Target, a DUF6894 domain-containing protein from Bradyrhizobium: MRTYYFDMKDGVPARDRVGLAFASDADAIRHSELMAKQIRDRQPIGDVDRHIVIVDDLGKEIHRQAIYPGGV

Starting nanobody: QVQLVESGGGLVQSGDSLRLSCTASGRINSNYIMGWYRQAPGKRRELVADILGPSSTNYADSVKGRFTISRDNTKDTVYLQMNSLKPEDTAVYYCNAFDVLLLRDYWGKGTQVTVSS

Structure prediction before any mutation:
Amino acid sequence: MRTYYFDMKDGVPARDRVGLAFASDADAIRHSELMAKQIRDRQPIGDVDRHIVIVDDLGKEIHRQAIYPGGV
Amino acid sequence: QVQLVESGGGLVQSGDSLRLSCTASGRINSNYIMGWYRQAPGKRRELVADILGPSSTNYADSVKGRFTISRDNTKDTVYLQMNSLKPEDTAVYYCNAFDVLLLRDYWGKGTQVTVSS
Repeated sequence: MRTYYFDMKDGVPARDRVGLAFASDADAIRHSELMAKQIRDRQPIGDVDRHIVIVDDLGKEIHRQAIYPGGV
Repeated sequence: QVQLVESGGGLVQSGDSLRLSCTASGRINSNYIMGWYRQAPGKRRELVADILGPSSTNYADSVKGRFTISRDNTKDTVYLQMNSLKPEDTAVYYCNAFDVLLLRDYWGKGTQVTVSS
């Protein structure tokens, strides 16, 4: 189990100070996909630049999850 | 855990305005989608409006242009300004907080809004 932080980025960083534990990077990435889906389902129109950044407990960025189609 | 308390409901006449408030007992931040839902007798609970901090809102078609959702994170409070109220807006209005990180919903107990013709 490792701790991962899920930061919301939209030009001004919002940092996750708590974190969540997952068994692997793949599990953390899958969680960010669910986060993105839940946001899209509730807010179907939004900033294409908004995304989730996953950082591991060593401070390494492991993934960027777009929330809206066309974002990177 | 987040506890939500709604206020501001009541009985009003068609065309009147009301402002609903929902105060959270726990800290709400940009990882929460805050929202208002309503349920009329014999109907399913439906989304009225929601808001993701700092600025993204969504409205049901039936309330667009009449209702405005807003949020003040320094007070852990979300508001619903309801203008030009109609009898079909009569319902119990529920505050919702969705924790985007934990993927968990929290619900208030609801406040009654009754709009007479």

The site centred on a target helix carrying H31, L34, M35, Q38, I39 and R42, with Q43 just beyond it and F6, D16 and L20 alongside. The nanobody's CDR3 laid F98, V100, L101 and L103 across this surface, and its D105 formed a salt bridge with target R42. I33 in CDR1 rested against the helix, while D50, S56 and N58 in CDR2 hydrogen-bonded to the target's R42–Q43 segment. Numbering is sequential along each chain, not by an antibody scheme. All structures and effects of changes here were computed, not measured.

The first mutant, I to D at position 33, was predicted to weaken binding greatly. I33 had packed against target I39 and R42, and with aspartate no reliable binding pose emerged. Burying a charge beside I39 probably cost more than any attraction to R42 could repay.

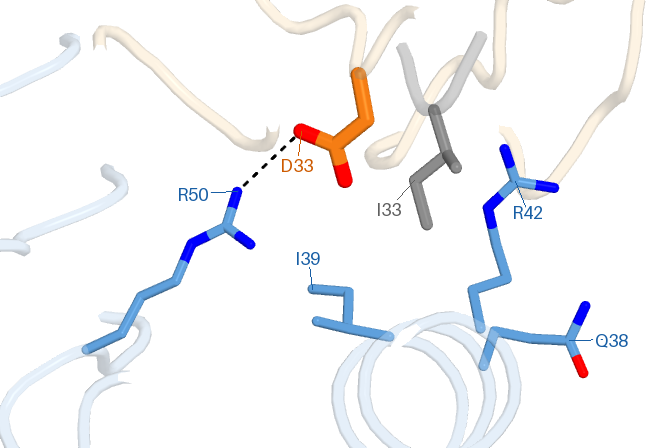
I to D at position 33 near target Q38, I39, R42 and R50, with the old side chain gray, the new one orange and target residues blue. Here and below, any dashes link polar atoms that lie close in one sampled model; the discussion ignores those that don't recur across predictions.

S to Y at position 55, in CDR2, also gave far lower predicted affinity than the start. The serine had no lasting contact with the target, and the mutant could not be placed with confidence, so the contacts don't explain the loss.

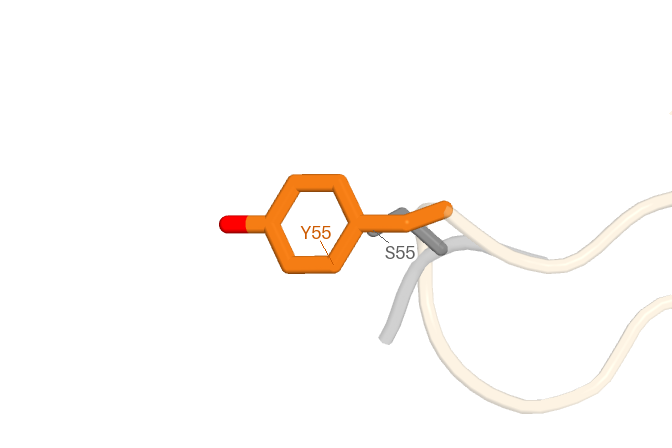
S to Y at position 55, overlaid on the earlier pose, with no target residue close enough to draw.

Combining S to D at position 30 with I to V at position 33 sharply lowered predicted affinity. S30 had only grazed target A14, and the mutant's pose was uncertain. Valine may have been too short to cover target I39 and R42, but either change could have been responsible.

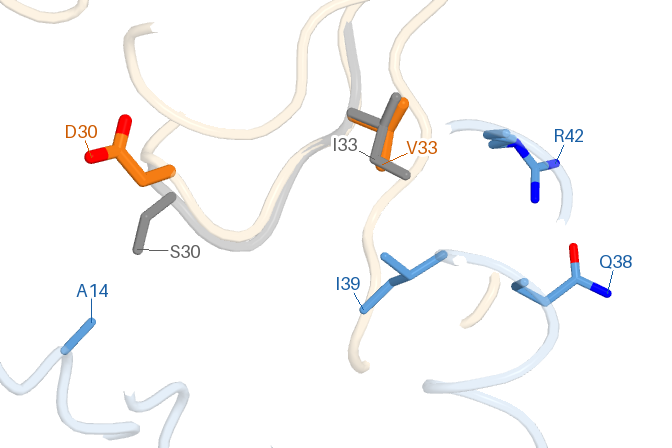
S to D at position 30 and I to V at position 33, overlaid on the earlier pose beside target A14, Q38, I39 and R42.

S to R at position 30 with F to I at position 98 was predicted to weaken binding. The arginine made fuller contact with target A14, and I98 still met target Q38 and R42. Isoleucine may cover those long side chains less well than a flat ring, though neither change was tested alone.

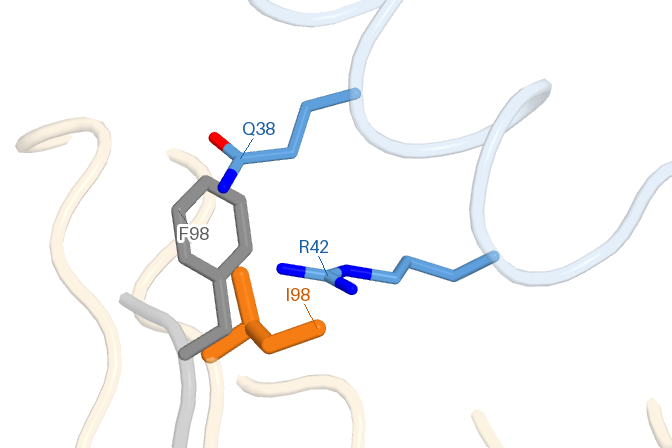
F to I at position 98, with target Q38 and R42.

With F to W at position 98, predicted affinity fell far below that of the start. Tryptophan touched the same target residues, Q38 and R42, so the contacts give no clear reason. Taken with the isoleucine mutant, it suggests a space suited to phenylalanine's size and shape.

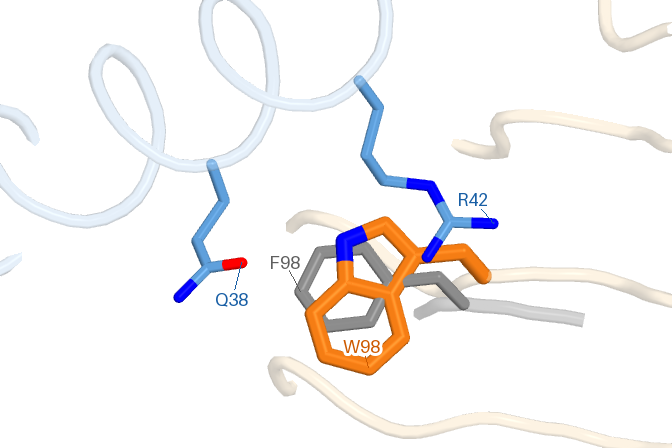
F to W at position 98, with target Q38 and R42.

T to I at position 57 left predicted binding about the same. A glancing contact with target Q43 became a hydrogen bond from the binder's backbone, which needs no particular side chain. The starting sequence remained the best design so far.

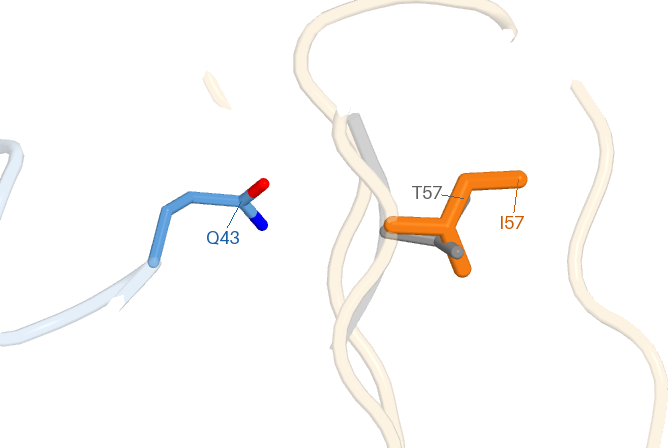
T to I at position 57, with target Q43.

I to M at position 33, together with T to I at position 57, was predicted to strengthen binding. M33 kept the packing against target I39 and R42 and also reached Q43, while I57 only brushed Q43 and binder L101 picked up target V18. Since the change at 57 had been neutral alone, the longer, flexible methionine was the likelier cause. Both changes were carried forward.

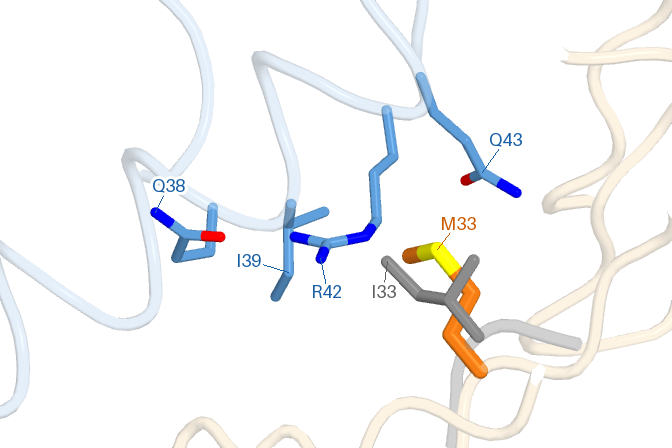
I to M at position 33, with target Q38, I39, R42 and Q43.

On that new background, D to L at position 50 lowered predicted affinity. Leucine traded a hydrogen bond to target Q43 for packing against R42. Binder M33 also lost touch with Q43, and S56 and N58 lost their hydrogen bonds to the target, suggesting that a polar residue at 50 helped hold this network together.

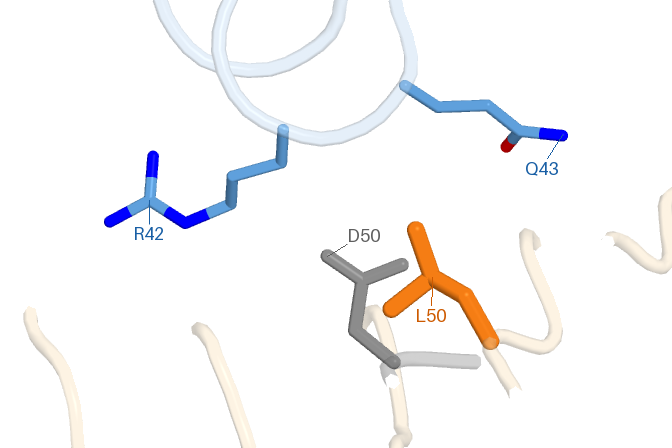
D to L at position 50, with target R42 and Q43.

L to E at position 101 plus D to Y at position 105 was predicted to weaken binding severely. L101 had nestled among target F6, D16, V18 and L20, and D105 had paired with R42, but the mutant had no dependable pose. An acid beside target D16 and the loss of the salt bridge could each have hurt.

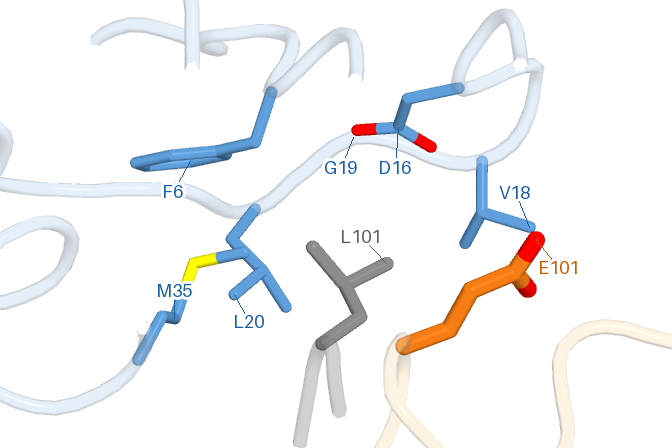
L to E at position 101, overlaid on the earlier pose beside target F6, D16, V18, G19, L20 and M35.

D to N at position 50 raised predicted affinity and became part of the best design so far. Asparagine kept the hydrogen bond to target Q43, packed against that residue and added a hydrogen bond to the backbone of R42. Its amide can donate to a backbone carbonyl, which a charged aspartate cannot, and that plausibly explains the gain.

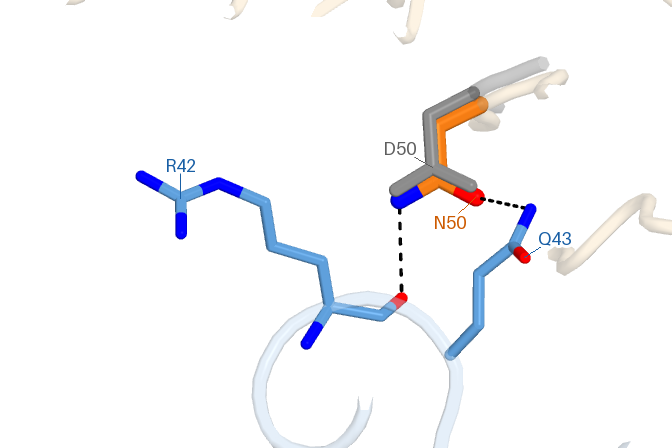
D to N at position 50, with target R42 and Q43.

L to R at position 101 made little difference to predicted affinity and was not kept. Arginine gave up target F6 but retained L20 and the bond from its own backbone to H31. It also gained V18, a salt bridge to D16 and a hydrogen bond to the backbone of G19. The polar gains may simply have offset the lost hydrophobic contact and the cost of stripping water from a charge.

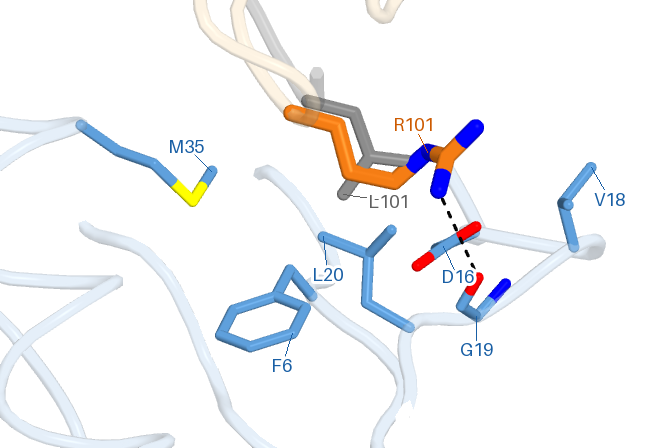
L to R at position 101, with target F6, D16, V18, G19, L20 and M35.

N to Y at position 50 with L to N at position 101 gave much lower predicted affinity. Y50 leaned on target R42 and bonded to Q43 through its own backbone, but the bond to the R42 backbone was gone. N101 hydrogen-bonded to target D16 while abandoning F6 and L20. Either loss may have mattered, and a new contact between binder L52 and target R50 did not compensate.

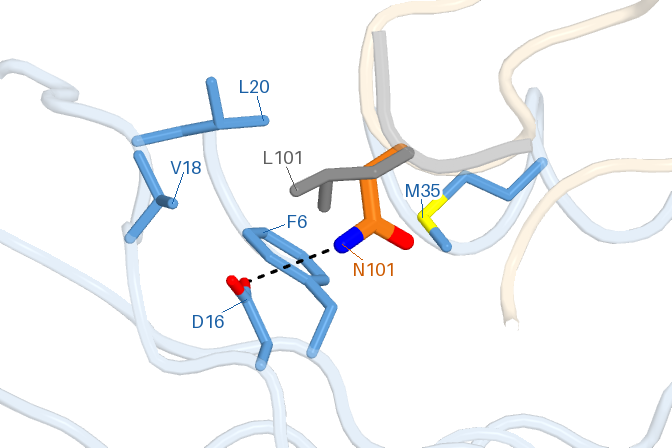
L to N at position 101, with target F6, D16, V18, L20 and M35.

L to P at position 102 and L to I at position 103 together were predicted to weaken binding greatly. Their own contacts looked unchanged, with P102 skimming target L20 and I103 lying on H31, L34, M35 and Q38. However, binder L101 lost its backbone hydrogen bond to target H31, and M33 and N50 lost packing against I39 and Q43, respectively. Binder N29 and V100 gained contacts with target V18 and M35. Proline or the beta-branched isoleucine may have reshaped CDR3 and shifted the whole nanobody.

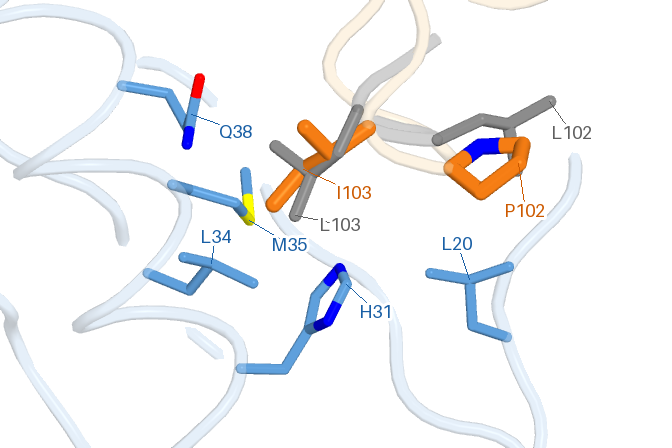
L to P at position 102 and L to I at position 103, with target L20, H31, L34, M35 and Q38.

G to R at position 53 was predicted to strengthen binding, and it was kept. Glycine had made no consistent contact, whereas arginine reached from CDR2 to target D10, packing against it and forming a salt bridge. The gain probably came from engaging an unused acidic loop residue without giving up an existing contact.

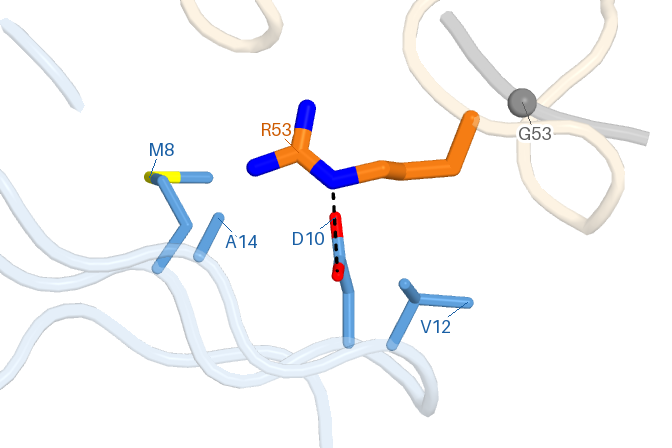
G to R at position 53, with target M8, D10, V12 and A14.

M to Q at position 33 lowered predicted affinity relative to that design. Glutamine held on to target R42 but lost I39 and Q43. Binder R53 also stopped packing against target D10, although L101 gained V18. Glutamine is about as long as methionine, so its polarity was the likely problem beside I39.

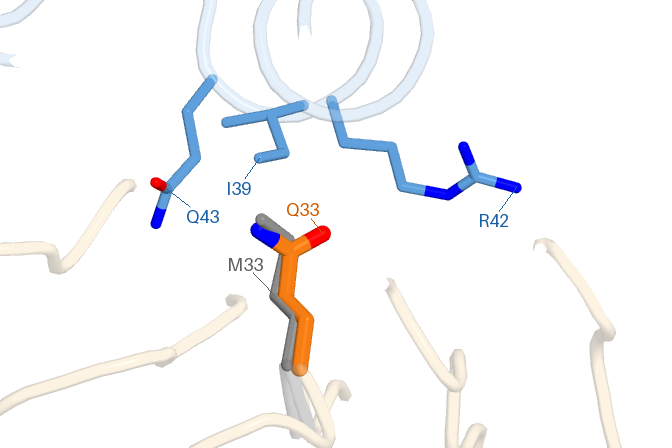
M to Q at position 33, with target I39, R42 and Q43.

N to S at position 29 with N to P at position 31 left predicted affinity essentially unchanged, and neither was kept. Position 29 had no stable target contact before or after. P31 settled against target M8, which asparagine had only brushed, but binder M33 lost target I39 and L102 lost L20, perhaps cancelling the benefit.

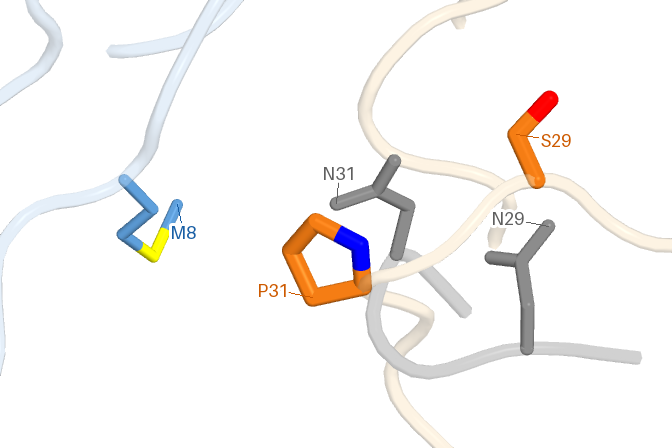
N to S at position 29 and N to P at position 31, with target M8.

The best design overall carried I to M at position 33, D to N at position 50, G to R at position 53 and T to I at position 57. Its predicted affinity was far higher than the start's, and its interface was modelled with confidence.

Final nanobody: QVQLVESGGGLVQSGDSLRLSCTASGRINSNYMMGWYRQAPGKRRELVANILRPSSINYADSVKGRFTISRDNTKDTVYLQMNSLKPEDTAVYYCNAFDVLLLRDYWGKGTQVTVSS

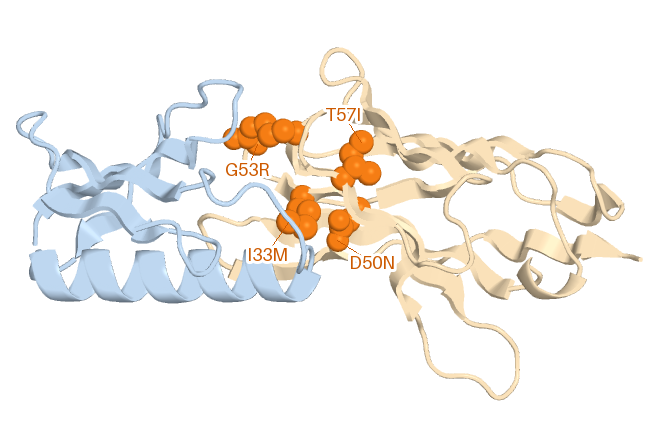
The final complex, with the target pale blue, the binder pale orange and side chains that differ from the start as orange spheres.

For this target, the predictions favored hydrophobic coverage of the helix, with polar contacts around it. That meant a long, nonpolar methionine at binder position 33 against target I39, R42 and Q43, phenylalanine at 98 over Q38 and R42, and V100 and L103 along the helix. Position 101 accepted either leucine against target F6 and L20 or arginine paired with D16, both keeping the backbone bond to H31. In CDR2, the predictions preferred a small amide at 50, bonding to target R42 and Q43 alongside S56 and N58, and an arginine at 53 to reach D10. Binder D105 supplied the countercharge to target R42.

The predictions argued against acidic or polar residues at 33, leucine at 50, tyrosine at 55 and tryptophan at 98. Tyrosine at 50, glutamate or asparagine at 101, proline at 102, isoleucine at 98 or 103, valine at 33 and removal of the acid at 105 also deserve caution, though each appeared only alongside another change.